User: Which surface does this nanobody cover on its target, an antibiotic biosynthesis monooxygenase from Actinomycetes?

Target sequence: MFAVTRLRVPEDDVPAFTAAVDALLAALAARPGHRGGDVGRCVDDPALWALVTRWDGVGAYRRALSAAEVKIAGAPVWVHALDEPGVYDPI

Starting nanobody: QVQLQESGGGLEQPGGSLRLSCATSGVTVSDYDIGWYRQAPGKQRELVATFYISGGIEYADFVEGRFTISRDNAKNTVYLQMNGLRPEDTAVYYCHASKPFPGGTGMYVYWGQGTQVTVSS

This is the structural model for those sequences.
Amino acid sequence: MFAVTRLRVPEDDVPAFTAAVDALLAALAARPGHRGGDVGRCVDDPALWALVTRWDGVGAYRRALSAAEVKIAGAPVWVHALDEPGVYDPI
Amino acid sequence: QVQLQESGGGLEQPGGSLRLSCATSGVTVSDYDIGWYRQAPGKQRELVATFYISGGIEYADFVEGRFTISRDNAKNTVYLQMNGLRPEDTAVYYCHASKPFPGGTGMYVYWGQGTQVTVSS
């Protein structure tokens, strides 16, 4: 499965955001069932970003989000996130 | 607006006791993973004890039965009873609340400002 989190990041926040998302990706990569992750900036809207992560299953992703290290690293990232559905089963 | 306010920290002797309180506003306590983390100088922040949304409780291994988490849902307050204090328990203790986004992609995460606990050596 994969999760897509879209985020709106003001330009002034970008340096702190990029450091925080790097720490979050590292924390997620240490969790059981992690299969990959990437972060990107929208070409057509520079304030819009996407965080994509892949997992063995929804359960692995949900357990990863609940881990203390992920909660600590994720807090400065999730403050930018759009509140929308983003958990997908691949076809 | 979610706010978390810790109180009850202070200076104690080894073997002593403290009771930490976290007054919450803007949350219904039972809707969150809610509890206590700590951070000692030069160390990473670490879990101490938490309630889970699922109704479970977790204690870190170093607690070794010495601390008890409790809550009063009517007062929106979470407590940490700390007994048998040791110098290694010296840290800033933070109240923490989190819950998943409805879309399942991330979490709302909230921290208090922290309360200092110091156990003399």
């Amino acid at each position: 499965m994969f999760a897509v989190t879209r985020l709106r990041v003001p330009e002034d926040d970008v340096p702190a955001f990029t450091a925080a998302v790097d720490a979050l990706l590292a924390a997620l990569a240490a969790r059981p069932g992690h299969r990959g992750g990437d972060v990107g900036r929208c070409v057509d809207d520079p304030a819009l970003w996407a965080l994509v992560t892949r997992w063995d299953g929804v359960g692995a992703y949900r357990r990863a989000l609940s881990a203390a290290e992920v909660k600590i690293a994720g807090a400065p990232v999730w403050v930018h996130a759009l509140d929308e559905p983003g958990v997908y089963d691949p076809i | 607006q979610v706010q978390l306010q810790e109180s009850g920290g202070g200076l104690e002797q080894p073997g002593g006791s403290l009771r930490l309180s976290c007054a919450t506003s803007g949350v219904t306590v039972s809707d969150y993973d809610i509890g206590w983390y700590r951070q000692a100088p030069g160390k990473q922040r670490e879990l101490v004890a938490t309630f889970y949304i699922s109704g479970g409780i977790e204690y870190a291994d170093f607690v070794e039965g010495r601390f008890t988490i409790s809550r009063d849902n009517a007062k929106n307050t979470v407590y940490l009873q700390m007994n048998g204090l040791r110098p290694e328990d010296t840290a800033v203790y933070y109240c923490h609340a989190s819950k998943p986004f409805p879309g399942g992609t991330g979490m709302y995460v909230y921290w208090g400002q922290g309360t200092q606990v110091t156990v003399s050596s």

Reply: It covers a helical stretch from Y61 to W78, the loop from A81 to V87, and a strand at T5. The nanobody's CDR3 reaches all of these, while D33 in its CDR1 pairs with target K71 and its framework rests against target A68 and I72. Numbering is sequential along each chain, without an antibody scheme. All structures and binding effects here are computed predictions, not experimental measurements.

Each mutant carries one nanobody replacement and is compared with the template, the best design up to that point.

User: What does G104P do in CDR3?

Reply: Computed binding goes down sharply. G104 only grazes target Y61, R62, L65 and V87, yet the proline mutant cannot be placed reliably. Glycine allows backbone angles that proline forbids, so the loop probably needs that freedom or the space glycine leaves.

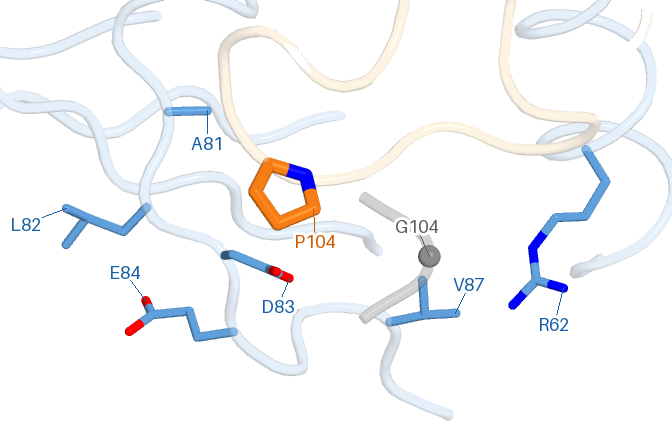
G104P overlaid on the template's pose near target R62, D83 and V87, with the old side chain gray, the new one orange and target residues blue. Here and below, any dashes link polar atoms that lie close in one sampled model; only those that persist from model to model count as bonds in the text.

User: What about Y108G, further along that loop?

Reply: It ranks far lower. The tyrosine hydrogen-bonds to target D83, and with glycine the prediction settles on no dependable binding mode. Removing the side chain takes away that bond and may also loosen CDR3.

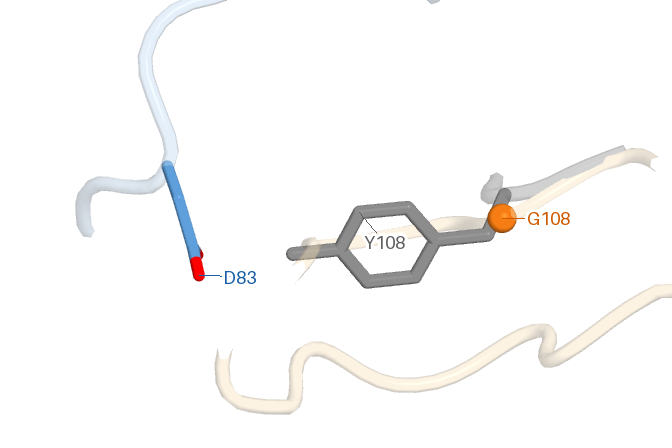
Y108G overlaid on the template's pose beside target D83.

User: How does H96E fare at the base of CDR3?

Reply: This replacement is computed to be unfavorable. H96 lies against target K71, and with glutamate the complex becomes uncertain. An acid beside a lysine looks attractive, but nanobody D33 already pairs with that charge, so another carboxylate may be a poorer neighbor than the histidine ring.

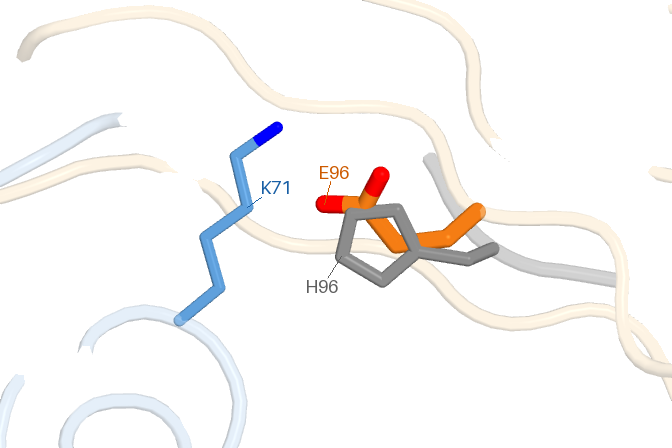
H96E beside target K71.

User: And V109Q, near the other end of CDR3?

Reply: Computed binding goes up. Valine touches target A75. Glutamine keeps that contact, lies along target K71 and hydrogen-bonds to its backbone, although nanobody H96 loses touch with K71. A polar side chain may suit this edge of the helix better than a branched hydrocarbon. The mutant becomes the template.

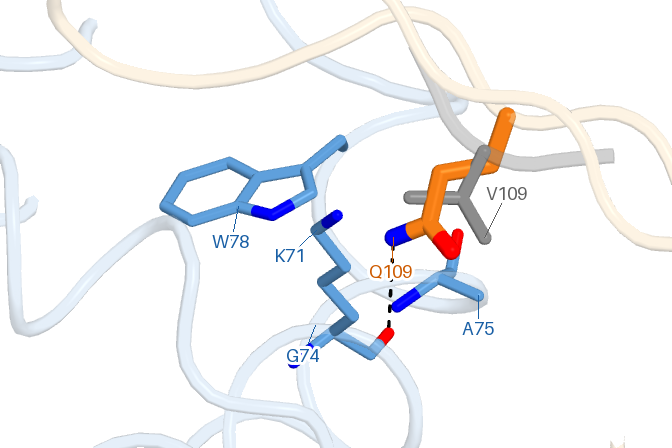
V109Q with target K71, G74, A75 and W78.

User: What happens with Y108H?

Reply: The mutant ranks lower. Histidine only brushes target D83, where tyrosine makes a hydrogen bond, and the backbone bond from nanobody G103 to target G86 disappears. Nanobody H96 and T105 pick up contacts with target K71 and V87, respectively, without making up the difference. As with glycine, the likely problem is losing tyrosine's reach to D83.

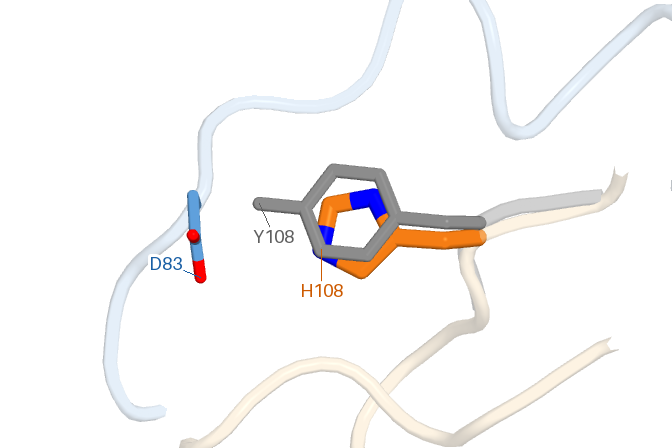
Y108H beside target D83.

User: How does P102K in CDR3 compare?

Reply: It ranks far higher and is the new template. Proline makes only slight contact with target D83, whereas the backbones of both K102 and its neighbor G103 now hydrogen-bond to that residue. Proline lacks an amide hydrogen, so replacing it plausibly supplies a donor and lets the loop settle around the aspartate. The positive charge may help, but no salt bridge appears.

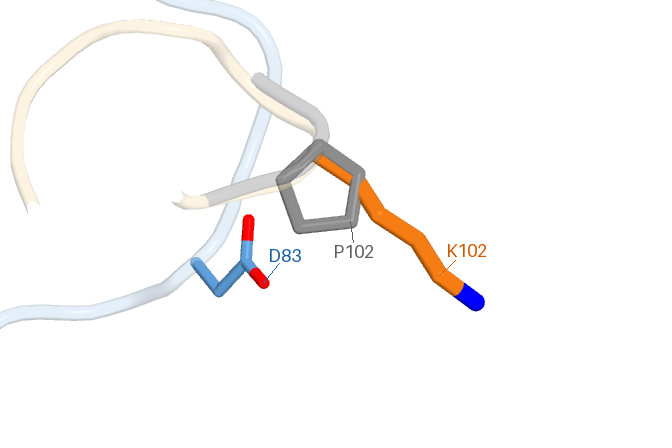
P102K beside target D83.

User: What is the effect of T105I, in the middle of CDR3?

Reply: Computed binding goes down by a wide margin. T105 touches target G86 and bonds through its backbone to target Y61. Isoleucine keeps these, adds a backbone bond to target T5, and presses against T5 and E84. However, nanobody G103 loses its bond to G86. A bulkier, nonpolar group here may disturb the pairing between the loops.

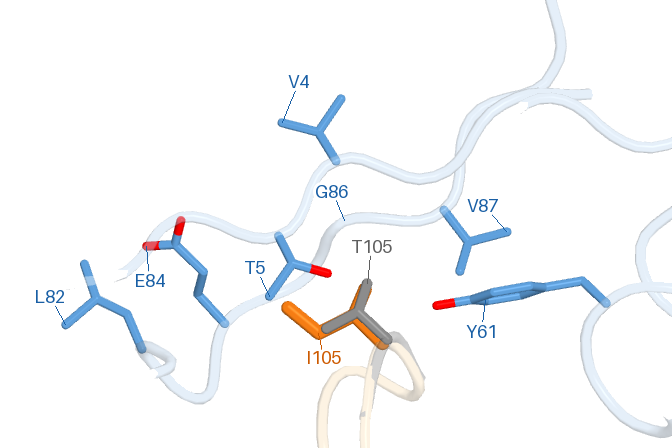
T105I among target T5, Y61, E84 and G86.

User: And G103S?

Reply: It is computed to be unfavorable. G103 uses its backbone to bond with target D83 and G86. Serine retains the D83 bond and adds side-chain bonds to D83 and the E84 backbone, but the G86 pairing goes. Nanobody T105 trades its bond to target Y61 for one to E84, K102 loses its bond to D83, and Y108 no longer rests against D83. Even a small side chain seems to rearrange the loop, at a cost its new bonds do not repay.

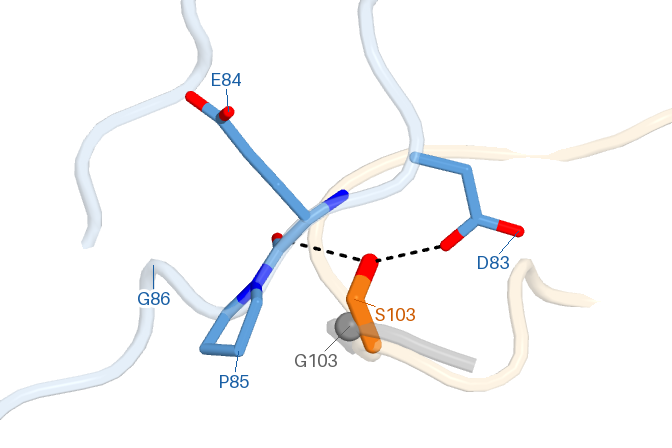
G103S with target D83, E84, P85 and G86.

User: Where does T105L land?

Reply: It ranks far lower. Leucine gives up threonine's contact with target G86 and turns toward target T53, Y61, L65 and W78, while its backbone bond moves from Y61 to T5. Nanobody G103 also loses its bond to target D83. The largely hydrophobic surroundings suit leucine, but reaching them may pull CDR3 out of register.

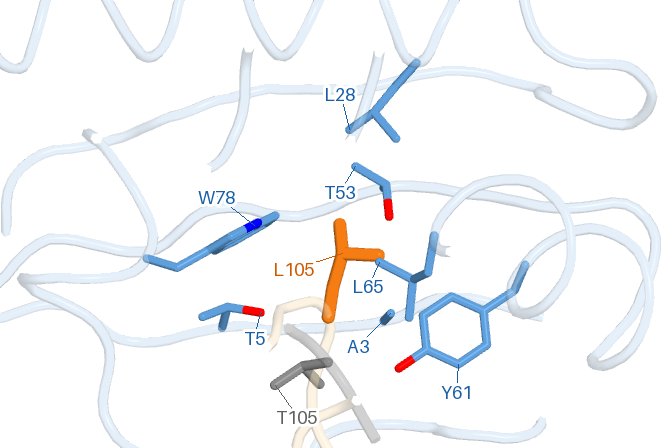
T105L among target T5, T53, Y61, L65 and W78.

User: What does Q109S do?

Reply: Computed binding is essentially unchanged, so the template keeps glutamine. Serine still touches target A75 but loses the contact and hydrogen bond with target K71. Meanwhile nanobody D33 and H96 close against K71, and nanobody R45 meets target I72. These shifts may compensate, which suggests that glutamine's hydrogen bond is dispensable.

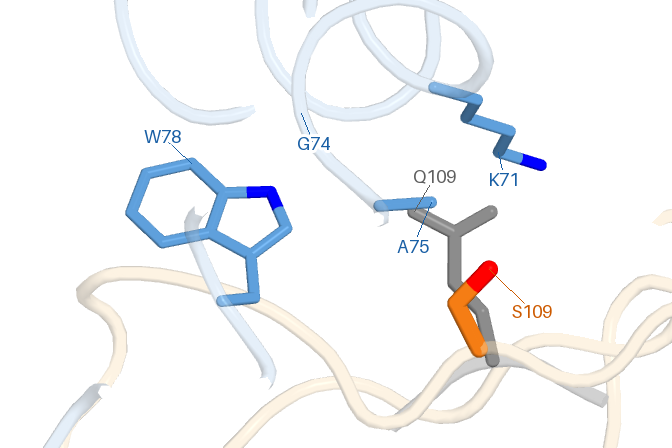
Q109S with target K71, G74, A75 and W78.

User: What about S54R, over in CDR2?

Reply: It ranks about level with the template and is not carried forward. Neither serine nor arginine makes lasting contact with the target, so the added length and charge apparently find no partner.

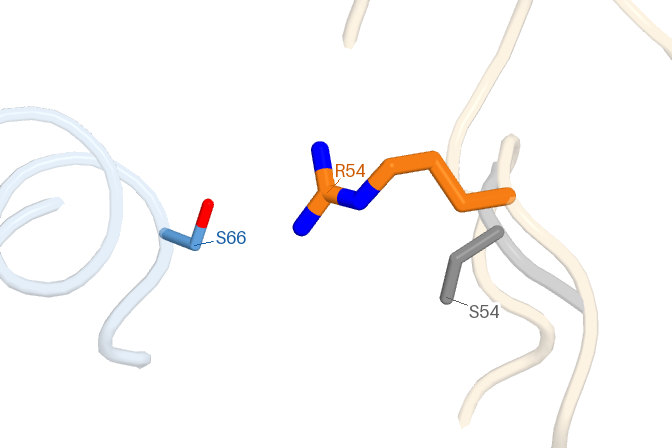
S54R with target S66.

User: How does T105N fare?

Reply: This replacement is computed to be favorable, and it joins the template. Like threonine, asparagine touches target G86, but its side chain also hydrogen-bonds to the backbones of target V4, L82 and E84. It rests against target T5, and its backbone bond switches there from Y61. Nanobody M107 loses contact with target K71. A compact amide can both donate and accept hydrogen bonds, which probably suits the backbone groups lining this spot.

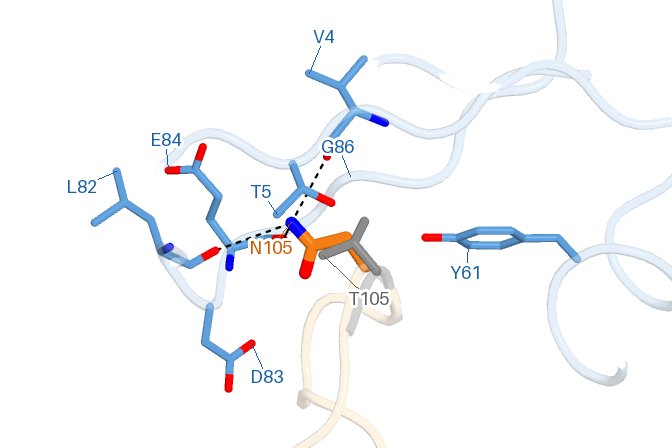
T105N among target V4, T5, L82, E84 and G86.

User: And S98W in CDR3?

Reply: Computed binding goes down steeply. S98 hydrogen-bonds to target K71, and the tryptophan mutant has no trustworthy docked position. The large ring cannot stand in for serine's hydroxyl and probably crowds the residues gathered around the lysine.

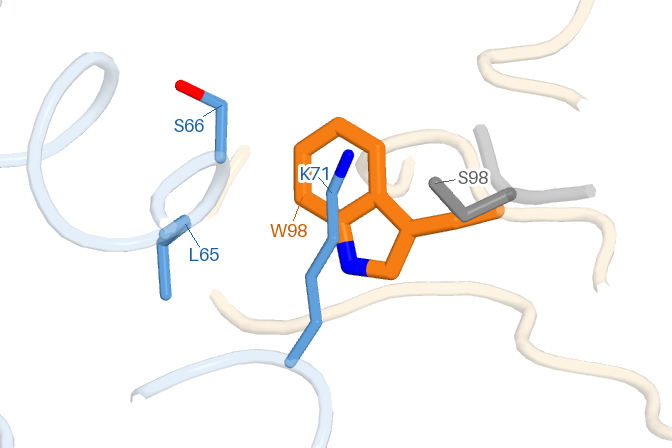
S98W near target L65, S66 and K71.

User: What happens with N105K?

Reply: The mutant ranks far lower. Asparagine's bonds to the target's V4, L82 and E84 backbones give way to an unresolved binding mode. Lysine is polar too, but it is longer, cannot accept hydrogen bonds, and would probably bring a charge into a confined space.

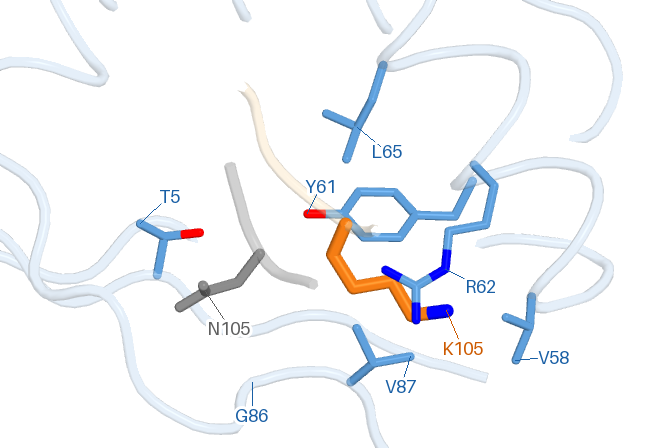
N105K overlaid on the template's pose near target T5, Y61, L65 and G86.

User: How does D33K in CDR1 compare?

Reply: It is computed to be strongly unfavorable. D33 forms a salt bridge with target K71, and after the charge reversal the nanobody cannot be positioned with confidence. The likely cause is that an attraction becomes a repulsion between lysines.

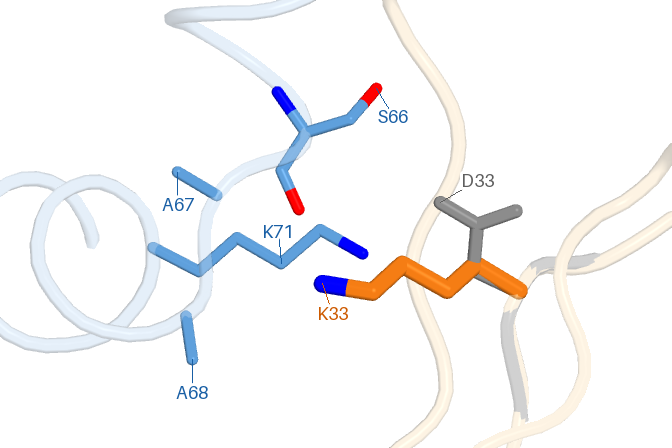
D33K overlaid on the template's pose near target A68 and K71.

User: What is the effect of G103R?

Reply: Computed binding goes down a long way. Arginine leans on target P85, and glycine's backbone bonds to target D83 and G86 vanish. Nanobody K102 lets go of D83, while F101 shifts from target A81 and D83 to W78. New bonds from nanobody G104 to target E84 and from N105 to target T5 do not rescue it. Together with serine, this suggests the loop fits best with no side chain at 103.

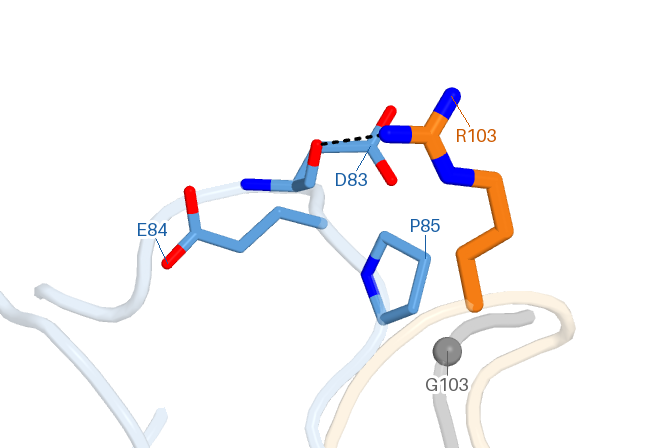
G103R with target D83, E84 and P85.

User: And N105F?

Reply: It ranks far lower. Phenylalanine keeps the backbone bond to target T5 and nestles among target A3, L28, W55, Y61, L65 and W78, but asparagine's side-chain bonds are gone. Nanobody M107 regains target K71, while G103 loses its bond to target D83. As with leucine, filling the hydrophobic pocket appears to cost the loop its polar anchoring.

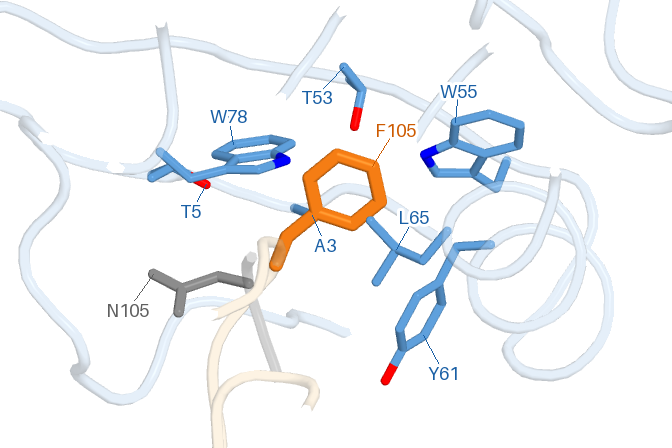
N105F among target A3, T5, W55, Y61, L65 and W78.

User: Which design comes out best overall?

Reply: The one combining V109Q, P102K and T105N. It ranks far higher than the starting nanobody, and its predicted interface is confident.

Final nanobody: QVQLQESGGGLEQPGGSLRLSCATSGVTVSDYDIGWYRQAPGKQRELVATFYISGGIEYADFVEGRFTISRDNAKNTVYLQMNGLRPEDTAVYYCHASKPFKGGNGMYQYWGQGTQVTVSS

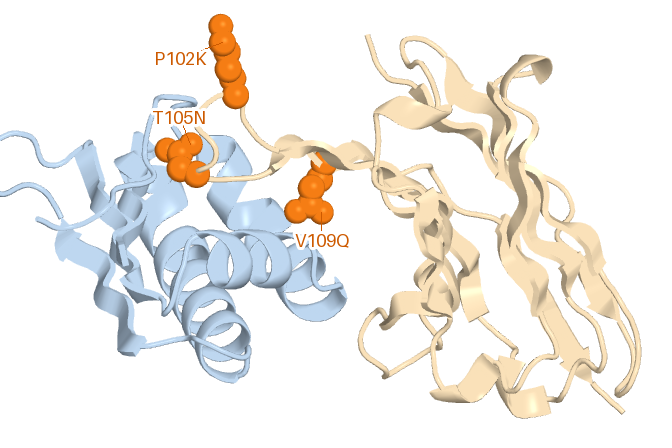
The whole final complex, with the target pale blue, the nanobody pale orange and side chains that differ from the start as orange spheres.

User: So what does this target want from a binder?

Reply: The predictions favor polar anchoring at target K71 and along the target's L82 to G86 loop. Around K71, they favor an acid at nanobody position 33, histidine at 96 and a small hydroxyl side chain at 98, with glutamine or serine serving about equally at 109.

Along the target loop, they favor tyrosine at nanobody position 108 to reach D83, lysine over proline at 102, probably for its freer backbone, and glycines at 103 and 104. At 105, the preferred side chain is asparagine, whose compact amide links the target's strand and loop backbones. Nanobody Y37, L47, F101 and M107 provide hydrophobic contacts around these anchors, though no mutant tests them.

The predictions argue against a positive charge at 33, an added acid at 96, bulk at 98, a side chain at 103, proline at 104, a shorter residue at 108, and hydrophobic or long charged residues at 105. On this surface, extra contacts tend to be computed as unfavorable when they displace CDR3's backbone bonds to target D83 and G86.